The target is a DUF985 domain-containing protein from bacteria, and its sequence is: MHPRARQLIETLQLAPHPEGGFYRRVFESRLADTSGRPQSSAIFFLLPAGAVSRWHRVDADELWHWHEGGSLELLVAEASEAEVCREILGPVGAGSLPQRAVPAYAWQAARCLGDYVLVGCTVSPAFEFAGFELLAGDVEAQREWPRLMAEFPELV
The starting binder, a small protein of 87 residues, is: QISLSELVRFILENFGDDEDFKELAKMAASGNASALEIFSRMFKILKKFEKEVDKSGESKKKKKKKKKMIKELKSLLQQVYRALFPF

Backbone model:
């Protein structure tokens, strides 16, 4: 693992993510909707070299913020028959921008394009596992989203 | 309150013939699926069951009882998830 990535994991007290990489929730709003769901939450998320975030979706809008390291490729699919949107997160310029919003219920995936990448991920309303869906292991979703299966098998 | 065995019996009695539930059982038994894959699929199936209860022709009382049982199962699964992935 790159020495800086190891230092970031220690400094930010990141834990292994169940699907790869390292994360820690660092914010959850004390403001909530009428059902009691907090209005937002945020994590730090680190992907070491060769790590990916596999195709998933959440019932909340999500903002990705690039902070440090190599670039991150963010992939977004909002319609099964459309081309997947591919964007590079990184410093302003040279084909990258540091921030990208993913609408609620859009499928999303990410790749680390360097030795490591540190991002922030903020969701509104706050993350709940009950609103999380993973393409892997979901035959119905895989059937509904054949382009993701055919074009990005490494992200399933 | 409601035990794990009561929740499992409820699912089997009311949704045991559901094809998505059978597929989940096969996936879990295969040993090839990760815990996250199994949990995410379980939650999606439970949301489907909630919708099926809402659309059923059953009495308001029966619907409320079934939705309570599904809610308790979702709560138990959330607790297990938090214990496995505490951050």
């Amino acid at each position: 693992m790159h020495p800086r990535a190891r230092q970031l994991i220690e400094t930010l007290q990141l834990a292994p993510h169940p699907e790869g990489g390292f994360y820690r929730r660092v914010f959850e709003s004390r403001l909530a909707d009428t059902s009691g769901r907090p209005q937002s939450s945020a994590i730090f998320f680190l992907l070491p070299a060769g790590a990916v975030s596999r195709w998933h979706r959440v019932d909340a809008d999500e903002l990705w913020h690039w902070h440090e390291g190599g670039s991150l490729e963010l992939l977004v699919a909002e319609a099964s028959e459309a081309e997947v949107c591919r964007e590079i997160l990184g410093p302003v310029g040279a084909g990258s921008l540091p921030q990208r919003a993913v609408p609620a219920y859009a499928w999303q995936a990410a790749r680390c394009l360097g030795d490591y990448v540190l991002v922030g991920c903020t969701v509104s309303p706050a993350f709940e596992f009950a609103g999380f869906e993973l393409l892997a292991g979901d035959v119905e979703a895989q059937r509904e989203w054949p382009r993701l299966m055919a074009e990005f098998p490494e992200l399933v | 309150q409601i035990s794990l065995s009561e929740l499992v019996r409820f699912i089997l009695e009311n949704f045991g013939d559901d094809e998505d539930f059978k597929e989940l059982a096969k996936m879990a038994a295969s040993g090839n699926a990760s815990a996250l894959e199994i949990f995410s699929r379980m939650f999606k199936i439970l949301k489907k069951f909630e919708k099926e209860v809402d659309k059923s022709g059953e009495s308001k009382k029966k619907k409320k009882k079934k939705k309570k049982m599904i809610k308790e199962l979702k709560s138990l699964l959330q607790q297990v998830y938090r214990a496995l992935f505490p951050f």
Everything that follows is computed, the structures and the verdicts of better or worse alike; no assay stands behind any of it.

Round one makes three edits to the binder: E23F, F39L and K44R. Together they are predicted to impair binding, so the parent sequence stays as it is. Glu23, on the binder's second helix, has only a marginal contact with the target's Val139, and Phe23 moves onto the target's Gly137. On helix three, Leu39 still rests on the target's Phe129, as Phe39 did, and Arg44 keeps the salt bridges of Lys44 to the target's Glu133 and Asp138. The losses are elsewhere: binder residues Met27, Ser40 and Arg41 each give up a packing contact. One reading is that the bulky Phe23 displaces its neighbours, but three edits at once can't show which one does the harm.

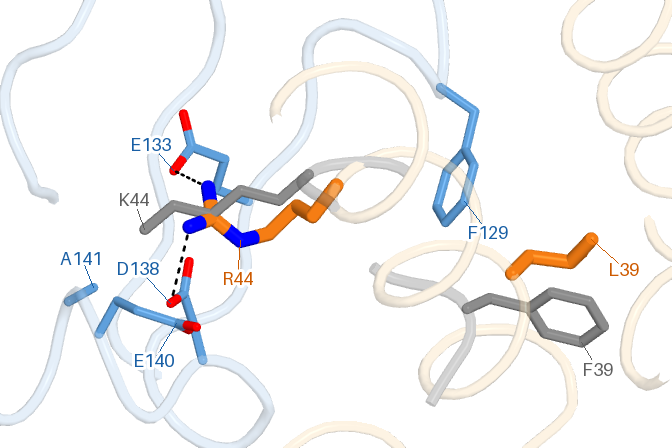
K44R and F39L on the binder, with the old side chains in gray, the new ones in orange and the target's Phe129, Glu133, Asp138, Glu140 and Ala141 in blue. Throughout, dashed lines are the polar contacts of just the one model drawn; the discussion ignores those that don't recur across predictions.

Round two tries E37T, Y81R and F87H. The modelled interaction gets much weaker, and the parent sequence stands. In the parent, the binder's Glu37 forms a salt bridge with the target's Arg54, Tyr81 lies against Phe129, and Phe87, in the tail, lies against the target's Tyr23. With the edits in, the model no longer places the binder with confidence, so there are no new contacts to read. Threonine has no charge with which to answer Arg54, which probably costs something, though the other two edits may matter as much.

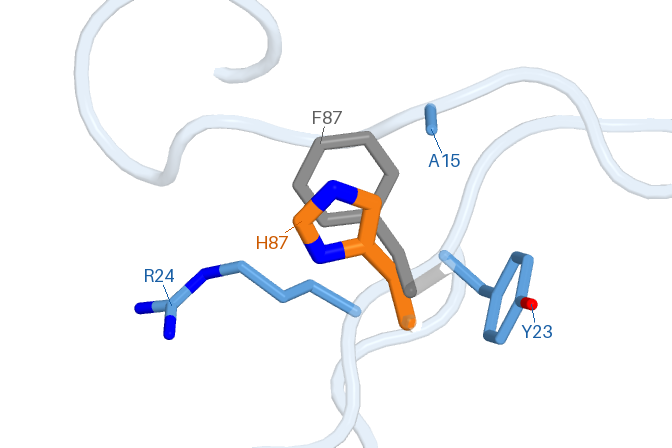
F87H on the binder, near the target's Ala15, Tyr23 and Arg24.

Round three brings S40W, Q78L and Y81L. Again binding is predicted to be far worse, and nothing is carried forward. Ser40 is a small residue on helix three that touches the target's Phe132; Gln78 on helix four only grazes Phe129 and Ala130; Tyr81 packs against Phe129. The variant has no trustworthy pose. Tryptophan is far larger than serine, so crowding at position 40 is a fair suspicion, but the trio can't be pulled apart.

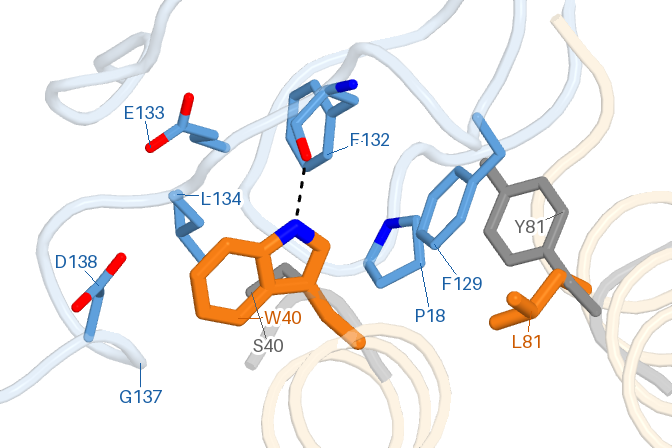
S40W and Y81L on the binder, with the target's Phe129, Phe132, Glu133 and Leu134 among the residues drawn.

Round four makes a single edit, F39L, and it is predicted to improve binding. It joins the parent sequence. We have seen this edit before, in round one, and here it is alone. Leu39 keeps the contact with the target's Phe129, and the neighbouring Ser40 now reaches Phe129 too. Perhaps the smaller side chain lets the helix sit a little better while staying greasy. It also tells us that the trouble in round one came with E23F, K44R or both.

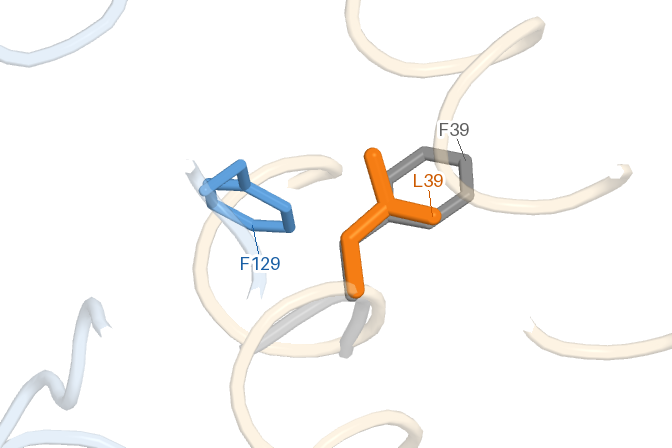
F39L on the binder, beside the target's Phe129.

Round five is L36Y alone, and the predicted loss is large. The parent sequence keeps its leucine. Leu36 sits on helix three in the middle of the interface, touching the target's Glu19, Phe129, Phe132 and Leu134. With tyrosine there, the model can't settle on a pose, so the contacts give us no explanation.

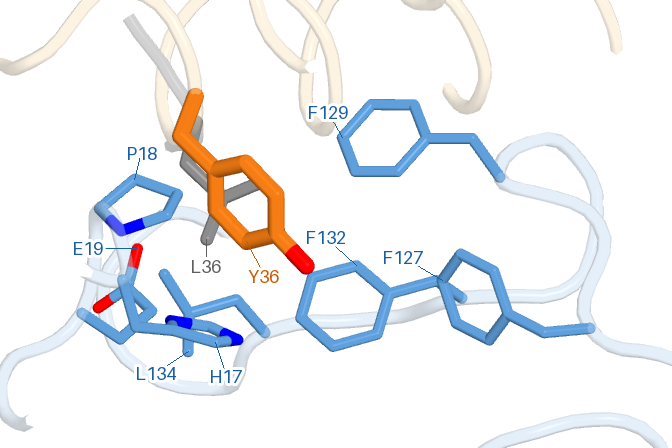
L36Y on the binder, with the target's Pro18, Glu19, Phe129, Phe132 and Leu134 among the residues drawn.

Round six puts L36Y together with E23H and F49R. This too is predicted to be far worse than the parent sequence, which is unchanged. Glu23 has little to do with the target, and Phe49, further along helix three, has no lasting contact with it at all. Once more no reliable pose comes back. L36Y alone has just done as badly on this same parent, so we learn little about the other two edits.

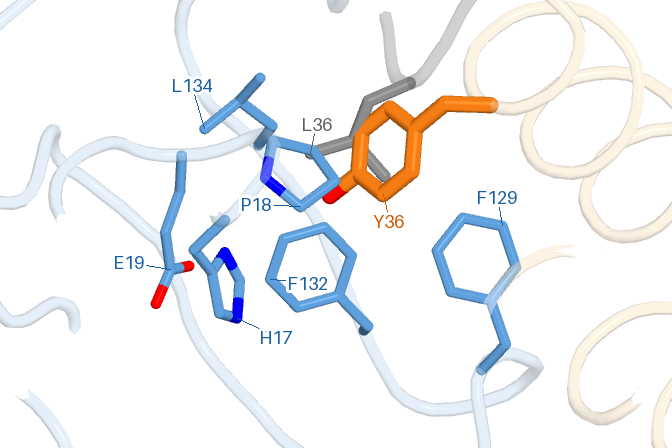
L36Y on the binder, with the target's His17, Pro18, Glu19, Phe129, Phe132 and Leu134.

Round seven changes the tail with F87Q, and the computed interaction is about as strong as before. With no gain to show, the edit is not kept. In the parent, Phe87 packs on the target's Ala15, and its backbone hydrogen-bonds to Tyr23. Gln87 packs on Tyr23 instead, while Ser40 loses its touch on Phe129. The aromatic ring at the binder's end seems to be worth little by itself.

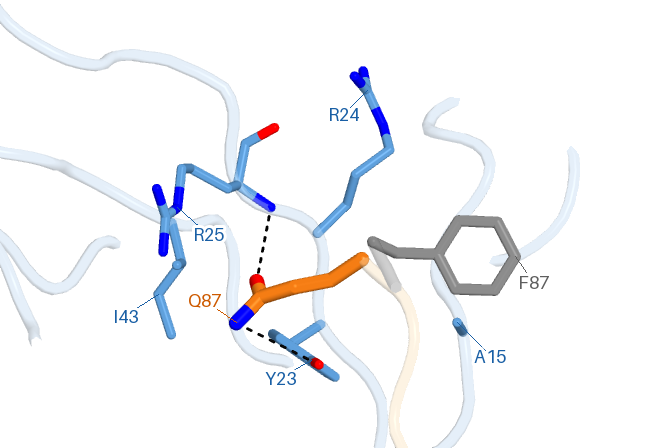
F87Q on the binder, with the target's Ala15, Tyr23, Arg24, Arg25 and Ile43.

Round eight is E23V, and it is predicted to impair binding, so Glu23 remains. Val23 does pack on the target's Val139, and two salt bridges appear: the binder's Glu19 with Arg143, and Lys44 with Glu140. Against that, Met27 leaves Gly137 and Ser40 leaves Phe129. As with E23F, a greasy residue at 23 coincides with Met27 losing its place, so the new contact may come at the neighbour's expense.

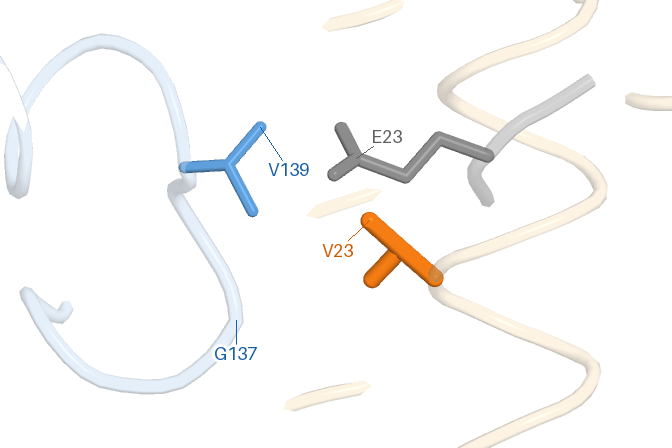
E23V on the binder, near the target's Gly137 and Val139.

Round nine pairs K47R with L77A, and the modelled interaction gets stronger. Both edits enter the parent sequence. Lys47, on helix three, hydrogen-bonds to the backbone of the target's Ala130. Arg47 keeps that bond and adds a salt bridge with Glu133, a natural match of opposite charges. Residue 77 doesn't touch the target before or after. Arg47 is the likelier source of the gain, but the pair was never split.

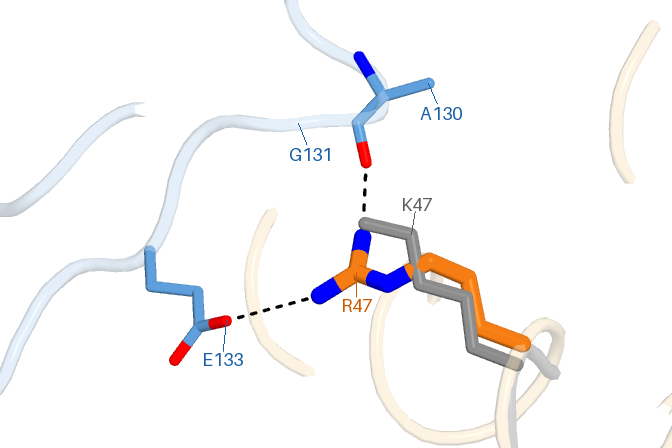
K47R on the binder, with the target's Ala130, Gly131 and Glu133.

Round ten combines D20L with L36Y, and binding is predicted to be much worse. Neither edit is kept. This time there is a pose to look at. Tyr36 packs on Pro18, Glu19, Phe129 and Phe132 of the target, though no longer on Leu134. Asp20, on helix two, sits near the target's Glu140, like charge beside like charge; Leu20 touches nothing steadily. Removing that repulsion ought to help, and the contacts don't explain why it doesn't.

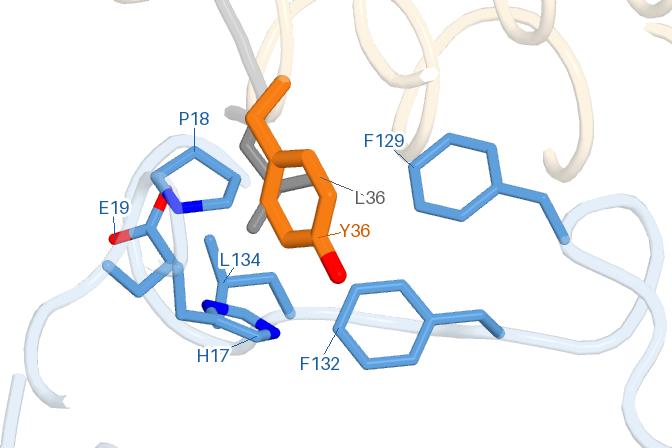
L36Y on the binder, with the target's His17, Pro18, Glu19, Phe129, Phe132 and Leu134.

Round eleven joins L36Y to Y81G, and the prediction is again a large loss; the parent sequence holds. Tyr36 keeps Glu19, Phe129 and Phe132 and picks up His17. Gly81 barely reaches Phe129, where Tyr81 had packed. The binder's Gln78 and Arg82 find new partners in the target, Glu128 and Phe129 for the first and Glu28 for the second, but Met27 and Arg41 lose their packing. Glycine has no side chain to offer Phe129, which probably contributes.

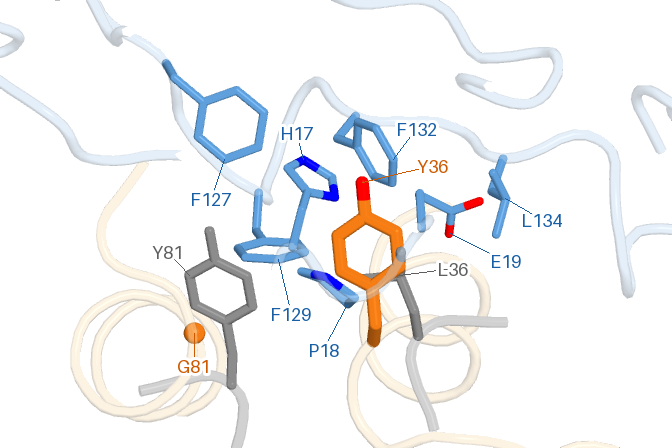
L36Y and Y81G on the binder, with the target's Glu19, Phe127, Phe129, Phe132 and Leu134 among the residues drawn.

Round twelve swaps similar residues: F43Y, Y81F and F85L. Similar or not, they are together predicted to be far worse, and none is carried forward. Tyr43 still packs on the target's Phe129 and Ala130, Phe81 still packs on Phe129, and Leu85 keeps Pro18 while adding Tyr23. Only Lys44's packing on Glu133 and Phe87's on Ala15 disappear. Those small changes don't account for so large a drop.

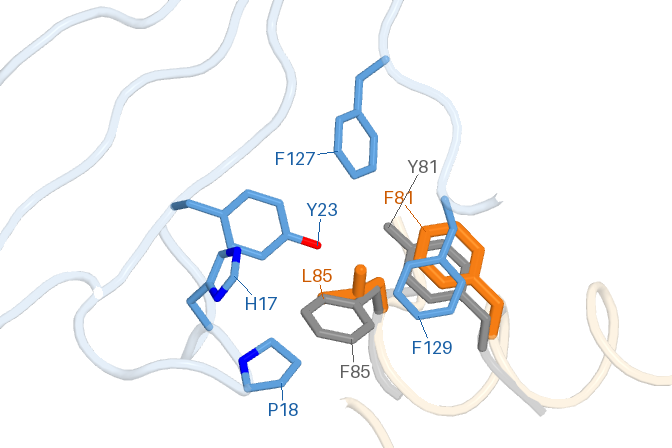
F85L and Y81F on the binder, with the target's His17, Pro18, Tyr23, Phe127 and Phe129.

Round thirteen offers L39V, S40Y and F87A. The computed interaction becomes far weaker, and the parent sequence is untouched. Leu39 had packed on the target's Phe129, Ser40 on Phe132, and Phe87 on Ala15 and Tyr23. The model gives no dependable placement for the variant. Tyr40, like Trp40 earlier, is much bulkier than serine, so crowding is again a possible cause, not an established one.

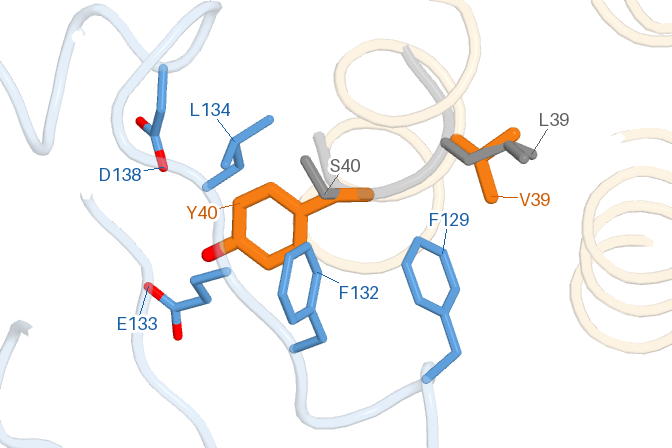
S40Y and L39V on the binder, laid onto the earlier design's pose, with the target's Phe129, Phe132, Glu133, Leu134 and Asp138.

Round fourteen returns to L36Y by itself, now on a parent carrying Arg47 and Ala77. Binding is predicted to be about the same, and the edit is not adopted. Tyr36 holds all four of leucine's contacts, adds the target's Pro18, and Ser40 now hydrogen-bonds to the backbone of Phe132. So the same edit that cost so much in round five is harmless here; the background matters, though the contacts don't say how. It also means the large losses in rounds ten and eleven depend on D20L and Y81G.

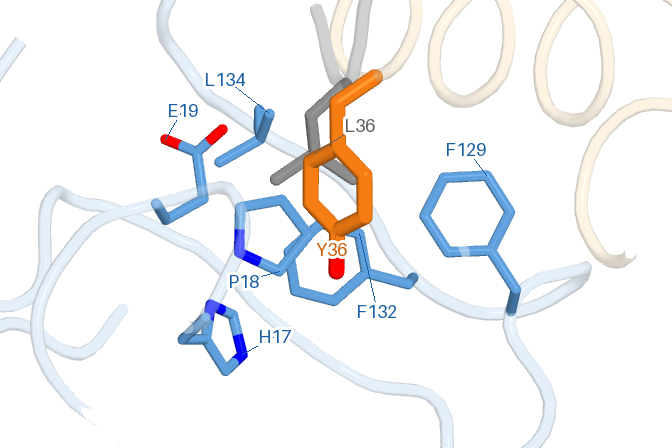
L36Y on the binder, with the target's His17, Pro18, Glu19, Phe129, Phe132 and Leu134.

Round fifteen sets L36Y beside L12K and F87Q, and the trio is predicted to improve binding. All three go into the parent sequence. Tyr36 again covers Pro18, Glu19, Phe129, Phe132 and Leu134, and Ser40 exchanges its packing on Phe132 for a hydrogen bond to that residue's backbone. Gln87 only skims Ala15 and Tyr23. Residue 12, on helix one, never meets the target. L36Y alone was neutral on this parent, and F87Q was neutral on an earlier one, so the gain may lie in L12K or in the combination; we can't tell which.

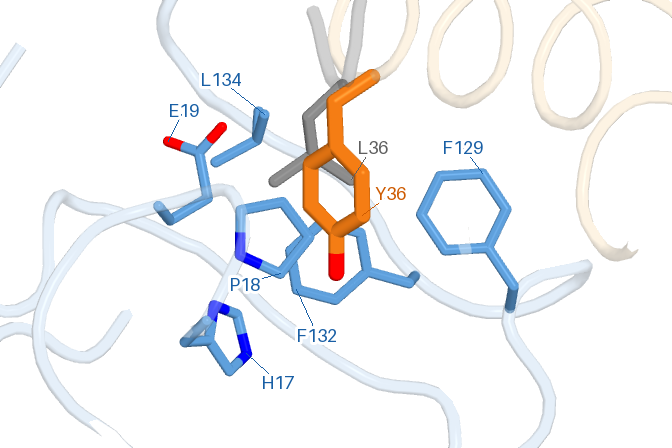
L36Y on the binder, with the target's His17, Pro18, Glu19, Phe129, Phe132 and Leu134.

Round sixteen tests D20L with E23H, and the predicted damage is large. Asp20 and Glu23 stay. Neither new side chain makes a steady contact with the target. Tyr36 loses Leu134, while Glu37 gains it and Ser40 packs on Phe132. Both edits remove a negative charge from helix two, but nothing at the interface shows why that should cost so much.

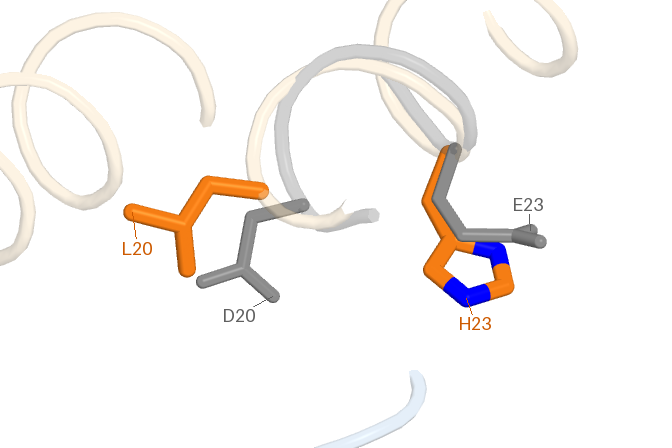
D20L and E23H on the binder, with no target residue close enough to be drawn.

Round seventeen makes three edits on helix three: L39I, R41F and F43Y. Binding is predicted to be far worse, and the parent sequence is kept. Arg41 forms salt bridges with the target's Asp138 and Glu140, while Leu39 and Phe43 pack on Phe129. The variant has no confident pose. Phenylalanine can't pair with those two acids, which likely hurts, though the other edits share the blame.

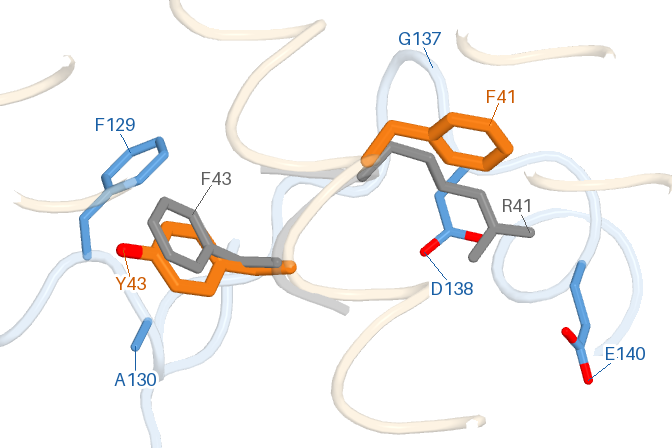
R41F and F43Y on the binder, with the target's Phe129, Ala130, Gly137, Asp138 and Glu140.

The best design, then, is the parent sequence from round fifteen, predicted to bind far better than the start. It carries L12K, L36Y, F39L, K47R, L77A and F87Q: QISLSELVRFIKENFGDDEDFKELAKMAASGNASAYEILSRMFKILRKFEKEVDKSGESKKKKKKKKKMIKELKSLAQQVYRALFPQ

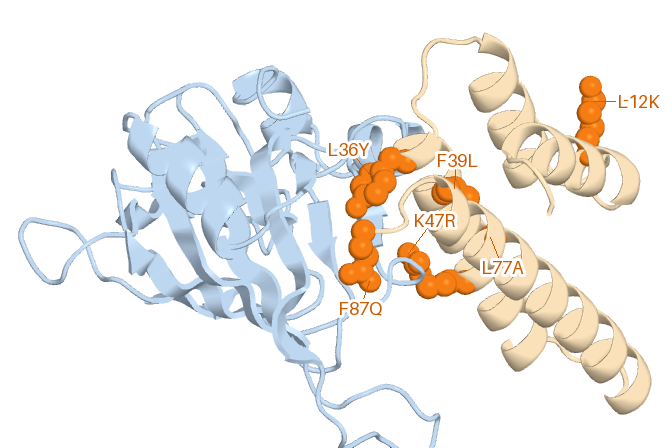
The whole final complex, with the target in pale blue, the binder in pale orange and the side chains that differ from the start as orange spheres.

So what does this target want from a binder? The predictions favor a third helix that does two jobs. One is greasy: residues 36, 39 and 43 cover the target's Phe129 and its surroundings. Leucine at 39 is the clearest result, since it helps by itself; valine and isoleucine appear only in groups that fail. Position 36 takes leucine, or tyrosine in the right background. Phenylalanine at 43 is the safer choice, as tyrosine appears only in losing groups.

The other job is charge. Arg41, Lys44 and Arg47 face the target's acids, Glu133, Asp138 and Glu140, while Glu37 answers Arg54. Keep those signs. Position 40 seems to want something small, as both large aromatics came in failing groups.

Off that helix, Tyr81 is best left alone: arginine, leucine, glycine and phenylalanine all arrive with large losses, though never as lone edits. Avoid greasy residues at 23, and leave Asp20 in place even though its contact looks unfavorable. The tail at 87 tolerates glutamine. And retest a neutral or failed edit when the background changes, because position 36 shows that its predicted effect can change too.